# A nanobody interface with a biotin/lipoyl-binding protein

The target is a biotin/lipoyl-binding protein from a Schekmanbacteria bacterium, possibly a single domain of it.

Target sequence: MGYIAFHKDKEYKIDVKEVEGNKYLVELNGKKLEVDLVHSEHSLYSLIINGKSYEVNLTGRNGECSIHINGIHYSINVINEKKKAKIRRSSLEQAEGKQEIKSSMPGKVIKVLVKEGDEVNEGQGLLILEAMKMENEITSPKKGKVISIEVKEGETIEGDVKLLTIE

Starting nanobody (VHH): DVQLVESGGGVVQPGGSLRLSCVASGYIFLANELGWYRQAPGKEREKVAHIIEYYMRGYADSAKGRFTISRDESKNTVYLQMNSLRPEDTAAYYCRADYRDLGVDYWGQGTLVTVSS

Folding the sequences together gives this model.
Amino acid sequence: MGYIAFHKDKEYKIDVKEVEGNKYLVELNGKKLEVDLVHSEHSLYSLIINGKSYEVNLTGRNGECSIHINGIHYSINVINEKKKAKIRRSSLEQAEGKQEIKSSMPGKVIKVLVKEGDEVNEGQGLLILEAMKMENEITSPKKGKVISIEVKEGETIEGDVKLLTIE
Amino acid sequence: DVQLVESGGGVVQPGGSLRLSCVASGYIFLANELGWYRQAPGKEREKVAHIIEYYMRGYADSAKGRFTISRDESKNTVYLQMNSLRPEDTAAYYCRADYRDLGVDYWGQGTLVTVSS
């Protein structure tokens, strides 16, 4: 069974196969580990990995894990690999460099709040779009400079149209 | 699977404020849309507010100027700040996360808000 774990934005690929009872064959980023796991009580687990024993306090639910080992806290998010393959990554892919701001829905541009050349901060309003009878404020995903504005006040736009670019 | 749990509902007088929270078990920053909906007795569920693609925030006319949607990705939480509450805001409030690329969406179980004089 394949999983992806995240710790401090680093991704770890994990494959787990139950061999017998409390024994598991784990592949972590291509490296094979033999793991013996016993649930002691409540949130406490005993792990043996390569002959070394660990006492683990694990809390959390549904893939969000709070783990304590030897007084050190780890926050780890785990998802099933099949589910990760289905999750769109568009919001993550636009985090660096020049970023095009698009509307996912058709609407009417009510107001443009910035000009080409303006410096903007993360979360700063860029324009107001009326879509599906709701006013939507489009905000900047990052600090940067407005490189271009492709729309005008009063203009009706279709979905997935570039509105402006931040760099 | 993603699980959504709402909290912060309760009974409040007209003009009062409440802050609703929706804690997700999965990554809310990967959802294409995060939203709050409400359903009053005898009425159909309606959208109140949304965040689309983490940067587009919209509100229904009935909520505009009084409600604010926000998110905290470090806590996997979506908020709805509700100010200047009115009796017609009385409803069950539901959180939604829509993962359009996966063709799935998830709903919370709801939290009750009652505004009574």
């Amino acid at each position: 069974m394949g999983y992806i774990a995240f710790h401090k934005d680093k991704e770890y690929k994990i494959d787990v196969k139950e061999v017998e009872g409390n024994k598991y064959l784990v592949e972590l980023n291509g490296k094979k580990l033999e793991v013996d796991l016993v649930h002691s009580e409540h949130s406490l687990y005993s792990l043996i990995i390569n002959g070394k024993s660990y006492e683990v306090n694990l809390t959390g639910r549904n893939g969000e894990c709070s783990i304590h080992i030897n007084g050190i806290h780890y926050s780890i998010n785990v998802i099933n690999e099949k589910k990760k393959a289905k999750i769109r990554r568009s919001s993550l892919e636009q985090a660096e460099g020049k970023q095009e701001i698009k509307s996912s829905m058709p609407g009417k541009v009510i107001k443009v709040l910035v000009k080409e050349g303006d410096e903007v901060n993360e979360g700063q309003g860029l324009l107001i779009l009326e879509a599906m009878k709701m006013e939507n404020e489009i905000t900047s995903p990052k600090k940067g400079k407005v490189i271009s504005i492709e729309v005008k006040e009063g203009e009706t736009i279709e979905g997935d149209v570039k509105l402006l670019t931040i760099e | 699977d993603v699980q959504l749990v709402e909290s912060g509902g309760g009974v409040v007088q007209p003009g009062g404020s409440l802050r609703l929270s929706c804690v997700a078990s999965g990554y809310i920053f990967l959802a294409n849309e995060l939203g709050w909906y409400r359903q009053a007795p005898g009425k159909e569920r309606e959208k109140v507010a949304h965040i689309i693609e983490y940067y587009m925030r919209g509100y229904a006319d009935s909520a505009k100027g009084r409600f604010t949607i926000s998110r905290d990705e470090s806590k996997n939480t979506v908020y709805l700040q509700m100010n200047s509450l009115r009796p017609e805001d009385t409803a069950a409030y539901y959180c939604r996360a829509d993962y359009r690329d996966l063709g799935v969406d998830y709903w919370g179980q709801g939290t009750l808000v009652t505004v009574s004089s």

Residues are numbered sequentially along each chain, without an antibody scheme. All structures and binding effects here are computed estimates, and none has been tested by experiment.

The starting site centres on the target strand from M134 to T139. Binder Y55 and R57, in CDR2, pair with it through backbone hydrogen bonds. Binder H50 rests against target M134 and hydrogen-bonds to target N136, binder I52 and M56 cover target M105, and binder Y27 meets target F6. Each step modifies the incumbent, the best design so far. Substitutions always refer to the binder.

## The CDR loops around the target strand

In step 1, F29→L + D101→P probably leaves the binder holding the target just as tightly, according to the model. Binder position 29 makes no lasting contact with either side chain, and the proline gives up only a glancing touch on target K86. Although the pose shifts, neither position seems to contribute much here, and the incumbent stays.

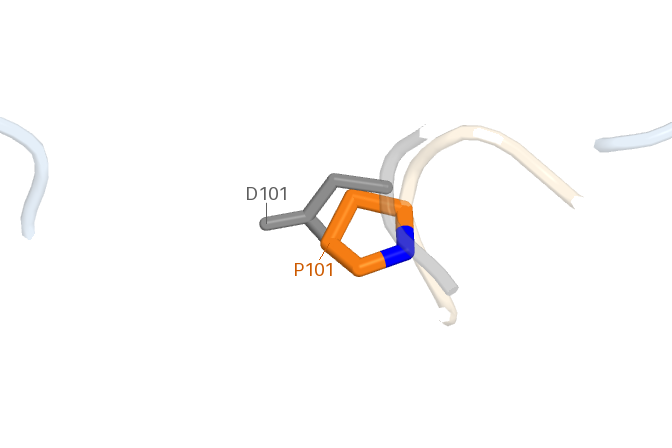
D101→P, with the old binder laid onto the new pose and no target residue near enough to draw; close-ups show old side chains in gray, new ones in orange and target residues in blue. Each close-up shows one of several predicted models, with close polar atoms joined by dashes; the discussion ignores those that don't recur across predictions.

The L30→M + H50→F variant of step 2 is predicted to bind less strongly. It cannot be placed reliably on the target and is dropped. Binder L30 only grazes target I87, whereas H50 both contacts target M134 and hydrogen-bonds to target N136. Phenylalanine keeps a ring but cannot make that bond, a plausible cause of the decline.

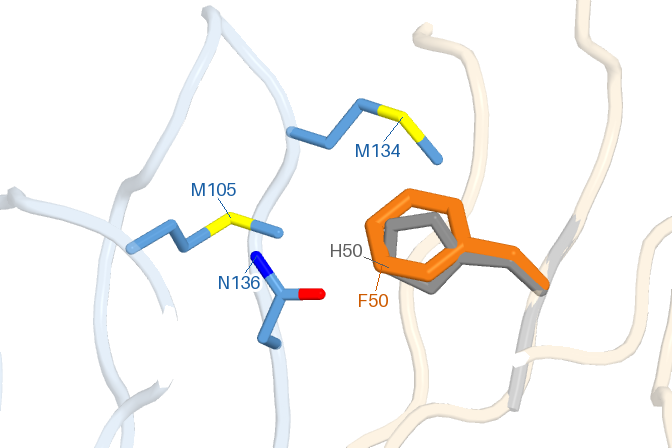
H50→F laid onto the earlier pose, beside target M105, M134 and N136.

With H50→I + Y54→I in place, step 3 underperforms the incumbent in the calculations. Again the binding arrangement is uncertain. Isoleucine removes the hydrogen-bonding group at binder position 50 and the ring that lies against target P141 at position 54. Either loss could matter, and neither substitution is kept.

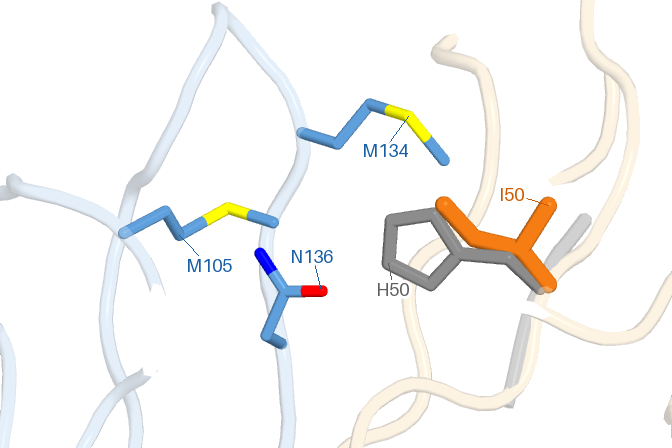
H50→I laid onto the earlier pose, beside target M105, M134 and N136.

For step 4, the model says D101→G + Y106→V leaves the interface about as strong as before. Binder position 101 trades a faint contact with target K86 for one with target K83, and position 106 has no consistent partner before or after. The pose shifts and binder E53 reaches target S104, but this is not enough to displace the incumbent.

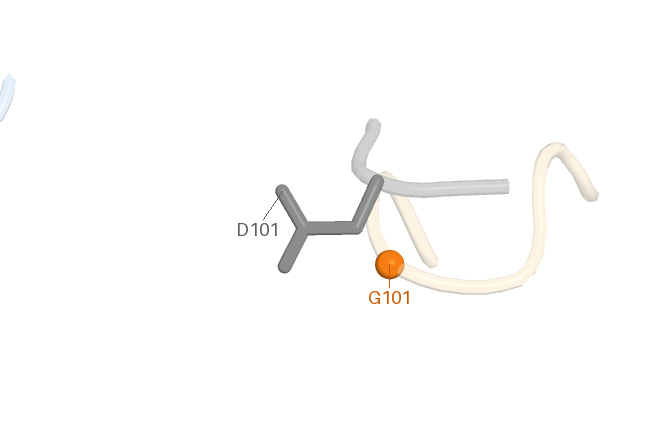
D101→G, with the old binder laid onto the new pose and no target residue near enough to draw.

Our calculations for step 5 indicate that G58→N + Y59→F disfavors complex formation. No dependable pose emerges, and the pair is discarded. Binder G58 skims target M134, E135 and N136, with Y59 alongside. Glycine may suit this spot because it has no side chain to crowd the strand, though the lost tyrosine hydroxyl could also play a part.

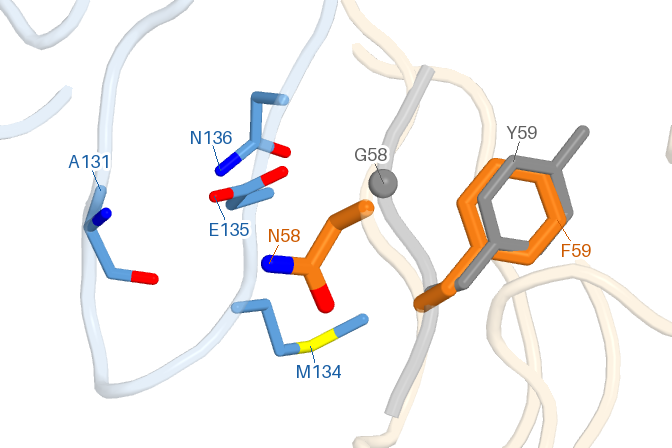
G58→N + Y59→F laid onto the earlier pose, beside target A131, M134, E135 and N136.

## CDR1 and the flanks of CDR2

In step 6, G26→S + F29→Y probably leaves predicted binding about as tight as it was. Binder position 26 loses a marginal contact with target E64, and the new tyrosine just reaches target I4. In the shifted pose, the backbone of binder L30 hydrogen-bonds to target K84. The added hydroxyls find no firm partners, and the incumbent stands.

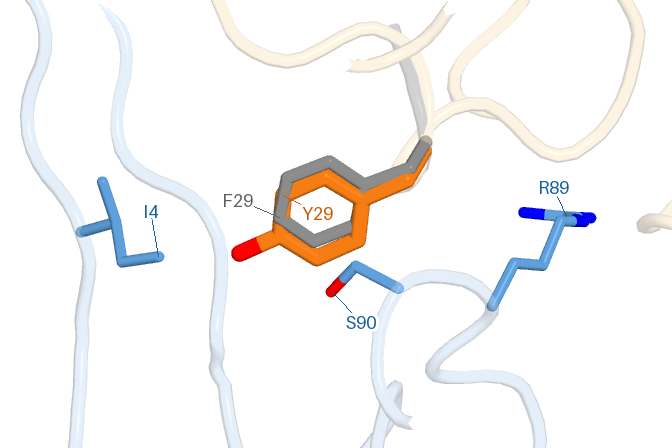
F29→Y near target I4, R89 and S90, with the old binder laid onto the new pose.

The G26→L + R57→Y variant of step 7 is predicted to bind more strongly. Binder L26 supplies a hydrophobic contact with target I4 that glycine did not make. Binder Y57 keeps the backbone pairing with target E137 and lays its ring against target T139. The pose also moves: binder Y27 leaves target F6 for the target helix, contacting A85 and forming a backbone hydrogen bond to E81, while binder F29 settles against target A85. The gain plausibly comes from engaging helix and strand together. Both substitutions enter the incumbent.

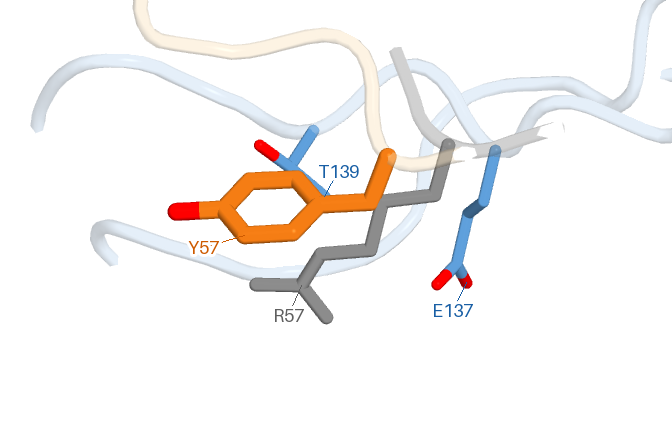
R57→Y beside target E137 and T139.

With Y27→H + G58→N in place, step 8 falls far short of the incumbent in the model. The variant has no trustworthy pose and is set aside. Binder Y27 lies along target E81 and A85 and hydrogen-bonds to target R89, a span the shorter histidine may not cover. Asparagine at position 58 may again crowd the strand.

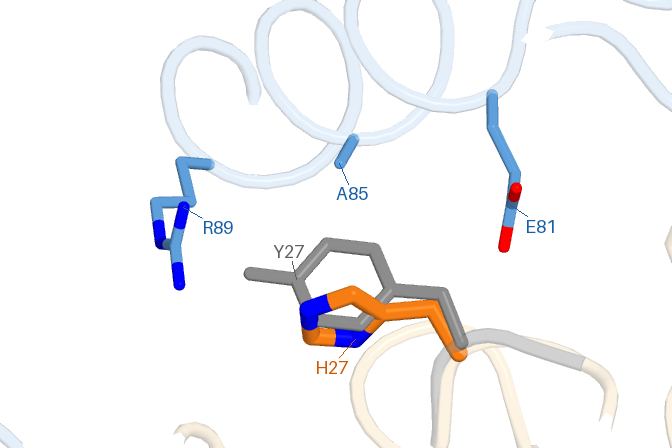
Y27→H laid onto the earlier pose, beside target E81, A85 and R89.

In step 9, the model says E53→W + G58→L greatly weakens the interface. Tryptophan removes the charge with which binder E53 forms a salt bridge to target R88, and leucine adds bulk beside target M134 to N136. Both are credible causes, but the complex is too uncertain to show either, and the incumbent remains.

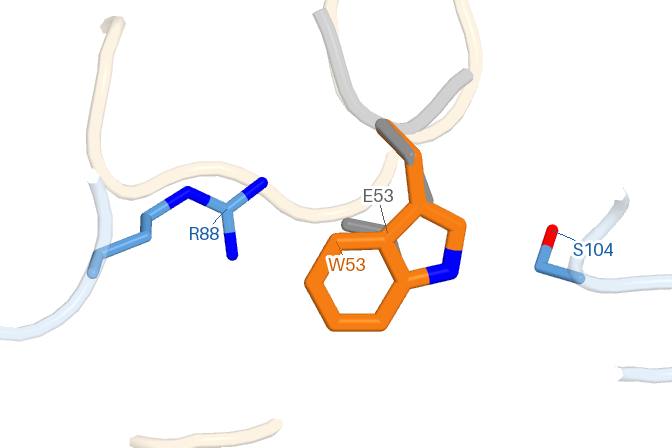
E53→W laid onto the earlier pose, beside target R88 and S104.

Our calculations for step 10 indicate that N32→T + Y57→R disfavors the complex. Threonine loses only a light touch on target R88. Arginine preserves the backbone pairing with target E137 but not the side-chain contact with target T139. As the pose shifts, binder L26 leaves target I4 and binder Y27 loses its holds on target E81 and A85. This suggests that Y57 helps position the distant CDR1, although N32→T may contribute. The incumbent is unchanged.

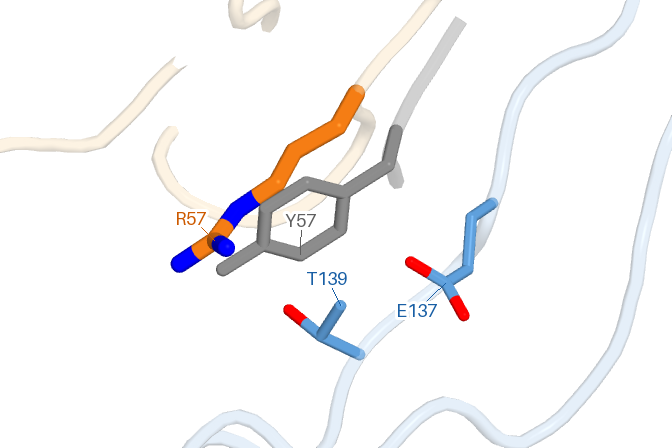
Y57→R beside target E137 and T139.

## The helix face and the CDR2 strand

In step 11, F29→I + V104→H probably leaves the binder gripping the target more tightly, as modelled. Binder I29 retains the contacts with target A85, R88 and R89, including the backbone hydrogen bond to R88, and adds target L92. Its compact, branched side chain may fit the helix surface better than a flat ring. Binder H104 rests against target F6, which valine only brushed. Elsewhere, binder Y54 and Y55 reach target L92 and binder Y27 reaches target K82, while binder Y55 loses its bond to target K102 and binder K64 its packing against target E135. The pair is carried forward, with the credit undivided.

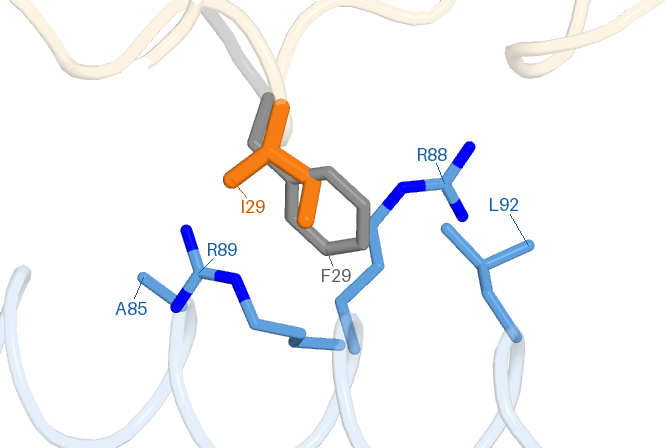
F29→I beside target A85, R88, R89 and L92.

The L30→D + Y106→R variant of step 12 is expected to bind less strongly. Binder L30 nestles against target K84 and A85, but aspartate keeps neither contact, suggesting that nonpolar surface matters more here than a charge opposite the lysine. Arginine loses the slight contacts with target F6 and E11. The pose shifts, breaking binder contacts with target I4, K13 and E81. Binder Y55 regains its bond to target K102, but the variant is not retained.

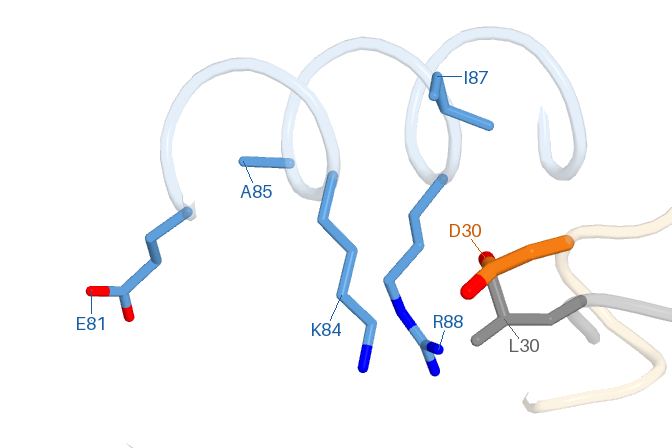
L30→D near target E81, K84, A85, I87 and R88.

With Y27→Q + H50→V in place, step 13 is computed to trail the incumbent. Glutamine keeps the contacts with target E81 but loses target K82 and A85, which the broad tyrosine ring covers. Valine scarcely reaches target M134 and cannot hydrogen-bond to target N136. Helix and strand both lose contact, which a new one between binder E53 and target S104 apparently cannot offset. Y27 and H50 stay.

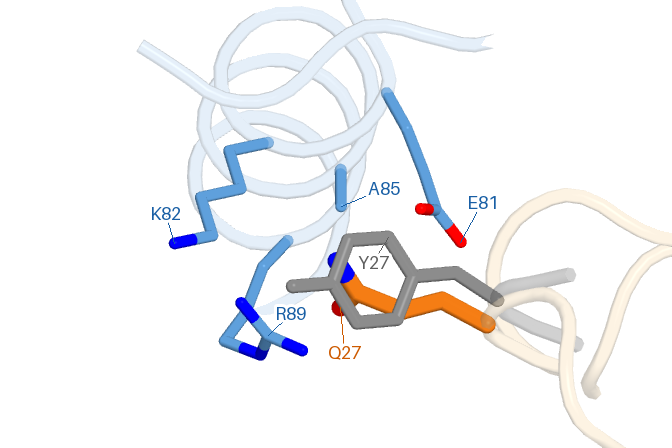
Y27→Q near target E81, K82, A85 and R89.

For step 14, the model says L30→G + Y57→R severely weakens the interface. Glycine leaves nothing to rest on target K84 and A85. Arginine forms a salt bridge with target E137 but again gives up target T139. In the shifted pose, binder Y27 loses target E81 and A85, and binder S25 loses target K13. The salt bridge seems a poor exchange for this packing, and the incumbent holds.

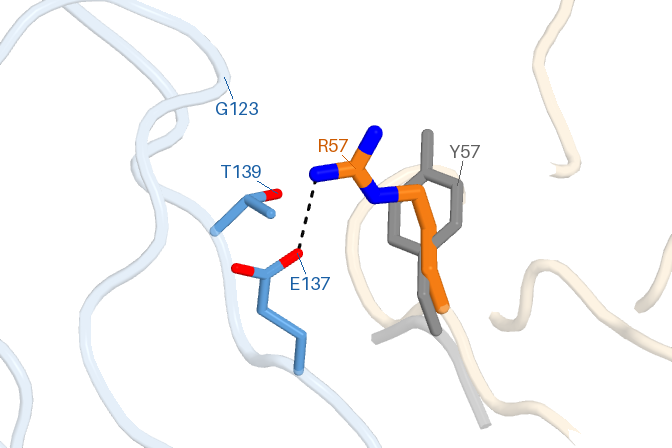
Y57→R near target G123, E137 and T139.

Our calculations for step 15 indicate that M56→I + Y59→K favors complex formation. Binder I56 still contacts target S103, N136 and I138 but no longer M105, and binder K59 preserves the backbone pairing with target E135. Binder E53 gains hydrogen bonds to target S104, while binder K64 loses its salt bridge to target E135. These contacts do not clearly explain the gain, though isoleucine's preference for strands may steady CDR2. Both substitutions join the incumbent.

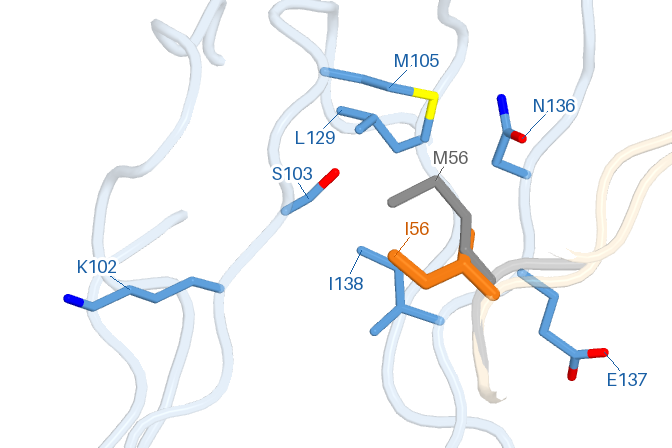
M56→I near target K102, S103, M105, L129, N136, E137 and I138.

In step 16, Y55→K + G58→D probably leaves the binder holding the target far less tightly, and the model cannot place it with confidence. Binder Y55 hydrogen-bonds to target E93 and E122, lies against target E93 and P141, and pairs its backbone with target T139. Lysine could complement the glutamates but lacks the ring, while aspartate brings bulk and negative charge near target E135. The pair is discarded.

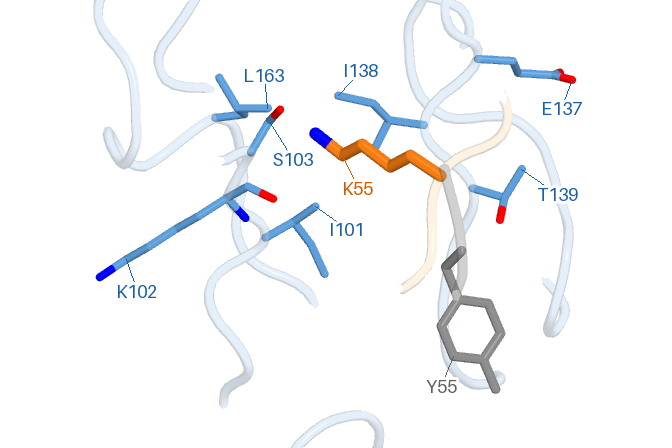
Y55→K laid onto the earlier pose, near target I101, K102, S103, E137, I138 and T139.

## The interface as a whole

The best design, from step 15, carries G26→L + F29→I + M56→I + R57→Y + Y59→K + V104→H. It is predicted to bind far better than the starting nanobody, with moderate confidence in the modelled interface.

Final nanobody: DVQLVESGGGVVQPGGSLRLSCVASLYIILANELGWYRQAPGKEREKVAHIIEYYIYGKADSAKGRFTISRDESKNTVYLQMNSLRPEDTAAYYCRADYRDLGHDYWGQGTLVTVSS

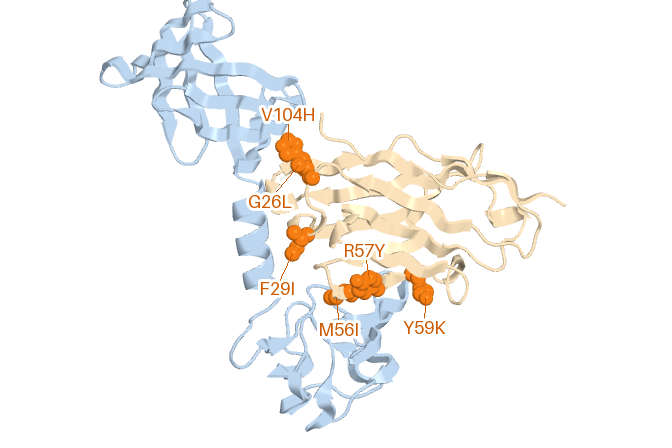
The final complex, with the target in pale blue, the binder in pale orange and side chains that differ from the start as orange spheres.

The predictions favor a binder that holds the target's strand and helix at once, although paired substitutions make each individual preference an inference. Along the strand, binder positions 55, 57 and 59 pair their backbones with target T139, E137 and E135. The favored side chains are tyrosine at 55 and 57, a branched hydrophobe at 56, lysine at 59, and a histidine at 50 that can hydrogen-bond to target N136.

Against the helix, the models favor a broad aromatic ring at binder position 27 and aliphatic side chains at 29 and 30, covering the target face from E81 to L92. A leucine at 26 and a histidine at 104 extend the interface to target I4 and F6.

The predictions argue against adding a side chain at binder position 58, since every variant that did so lacks a reliable pose. They also discourage nonpolar replacements for H50, and trading the packing side chains at 27, 30, 55 and 57 for smaller or charged ones, even where an opposite charge lies nearby on the target.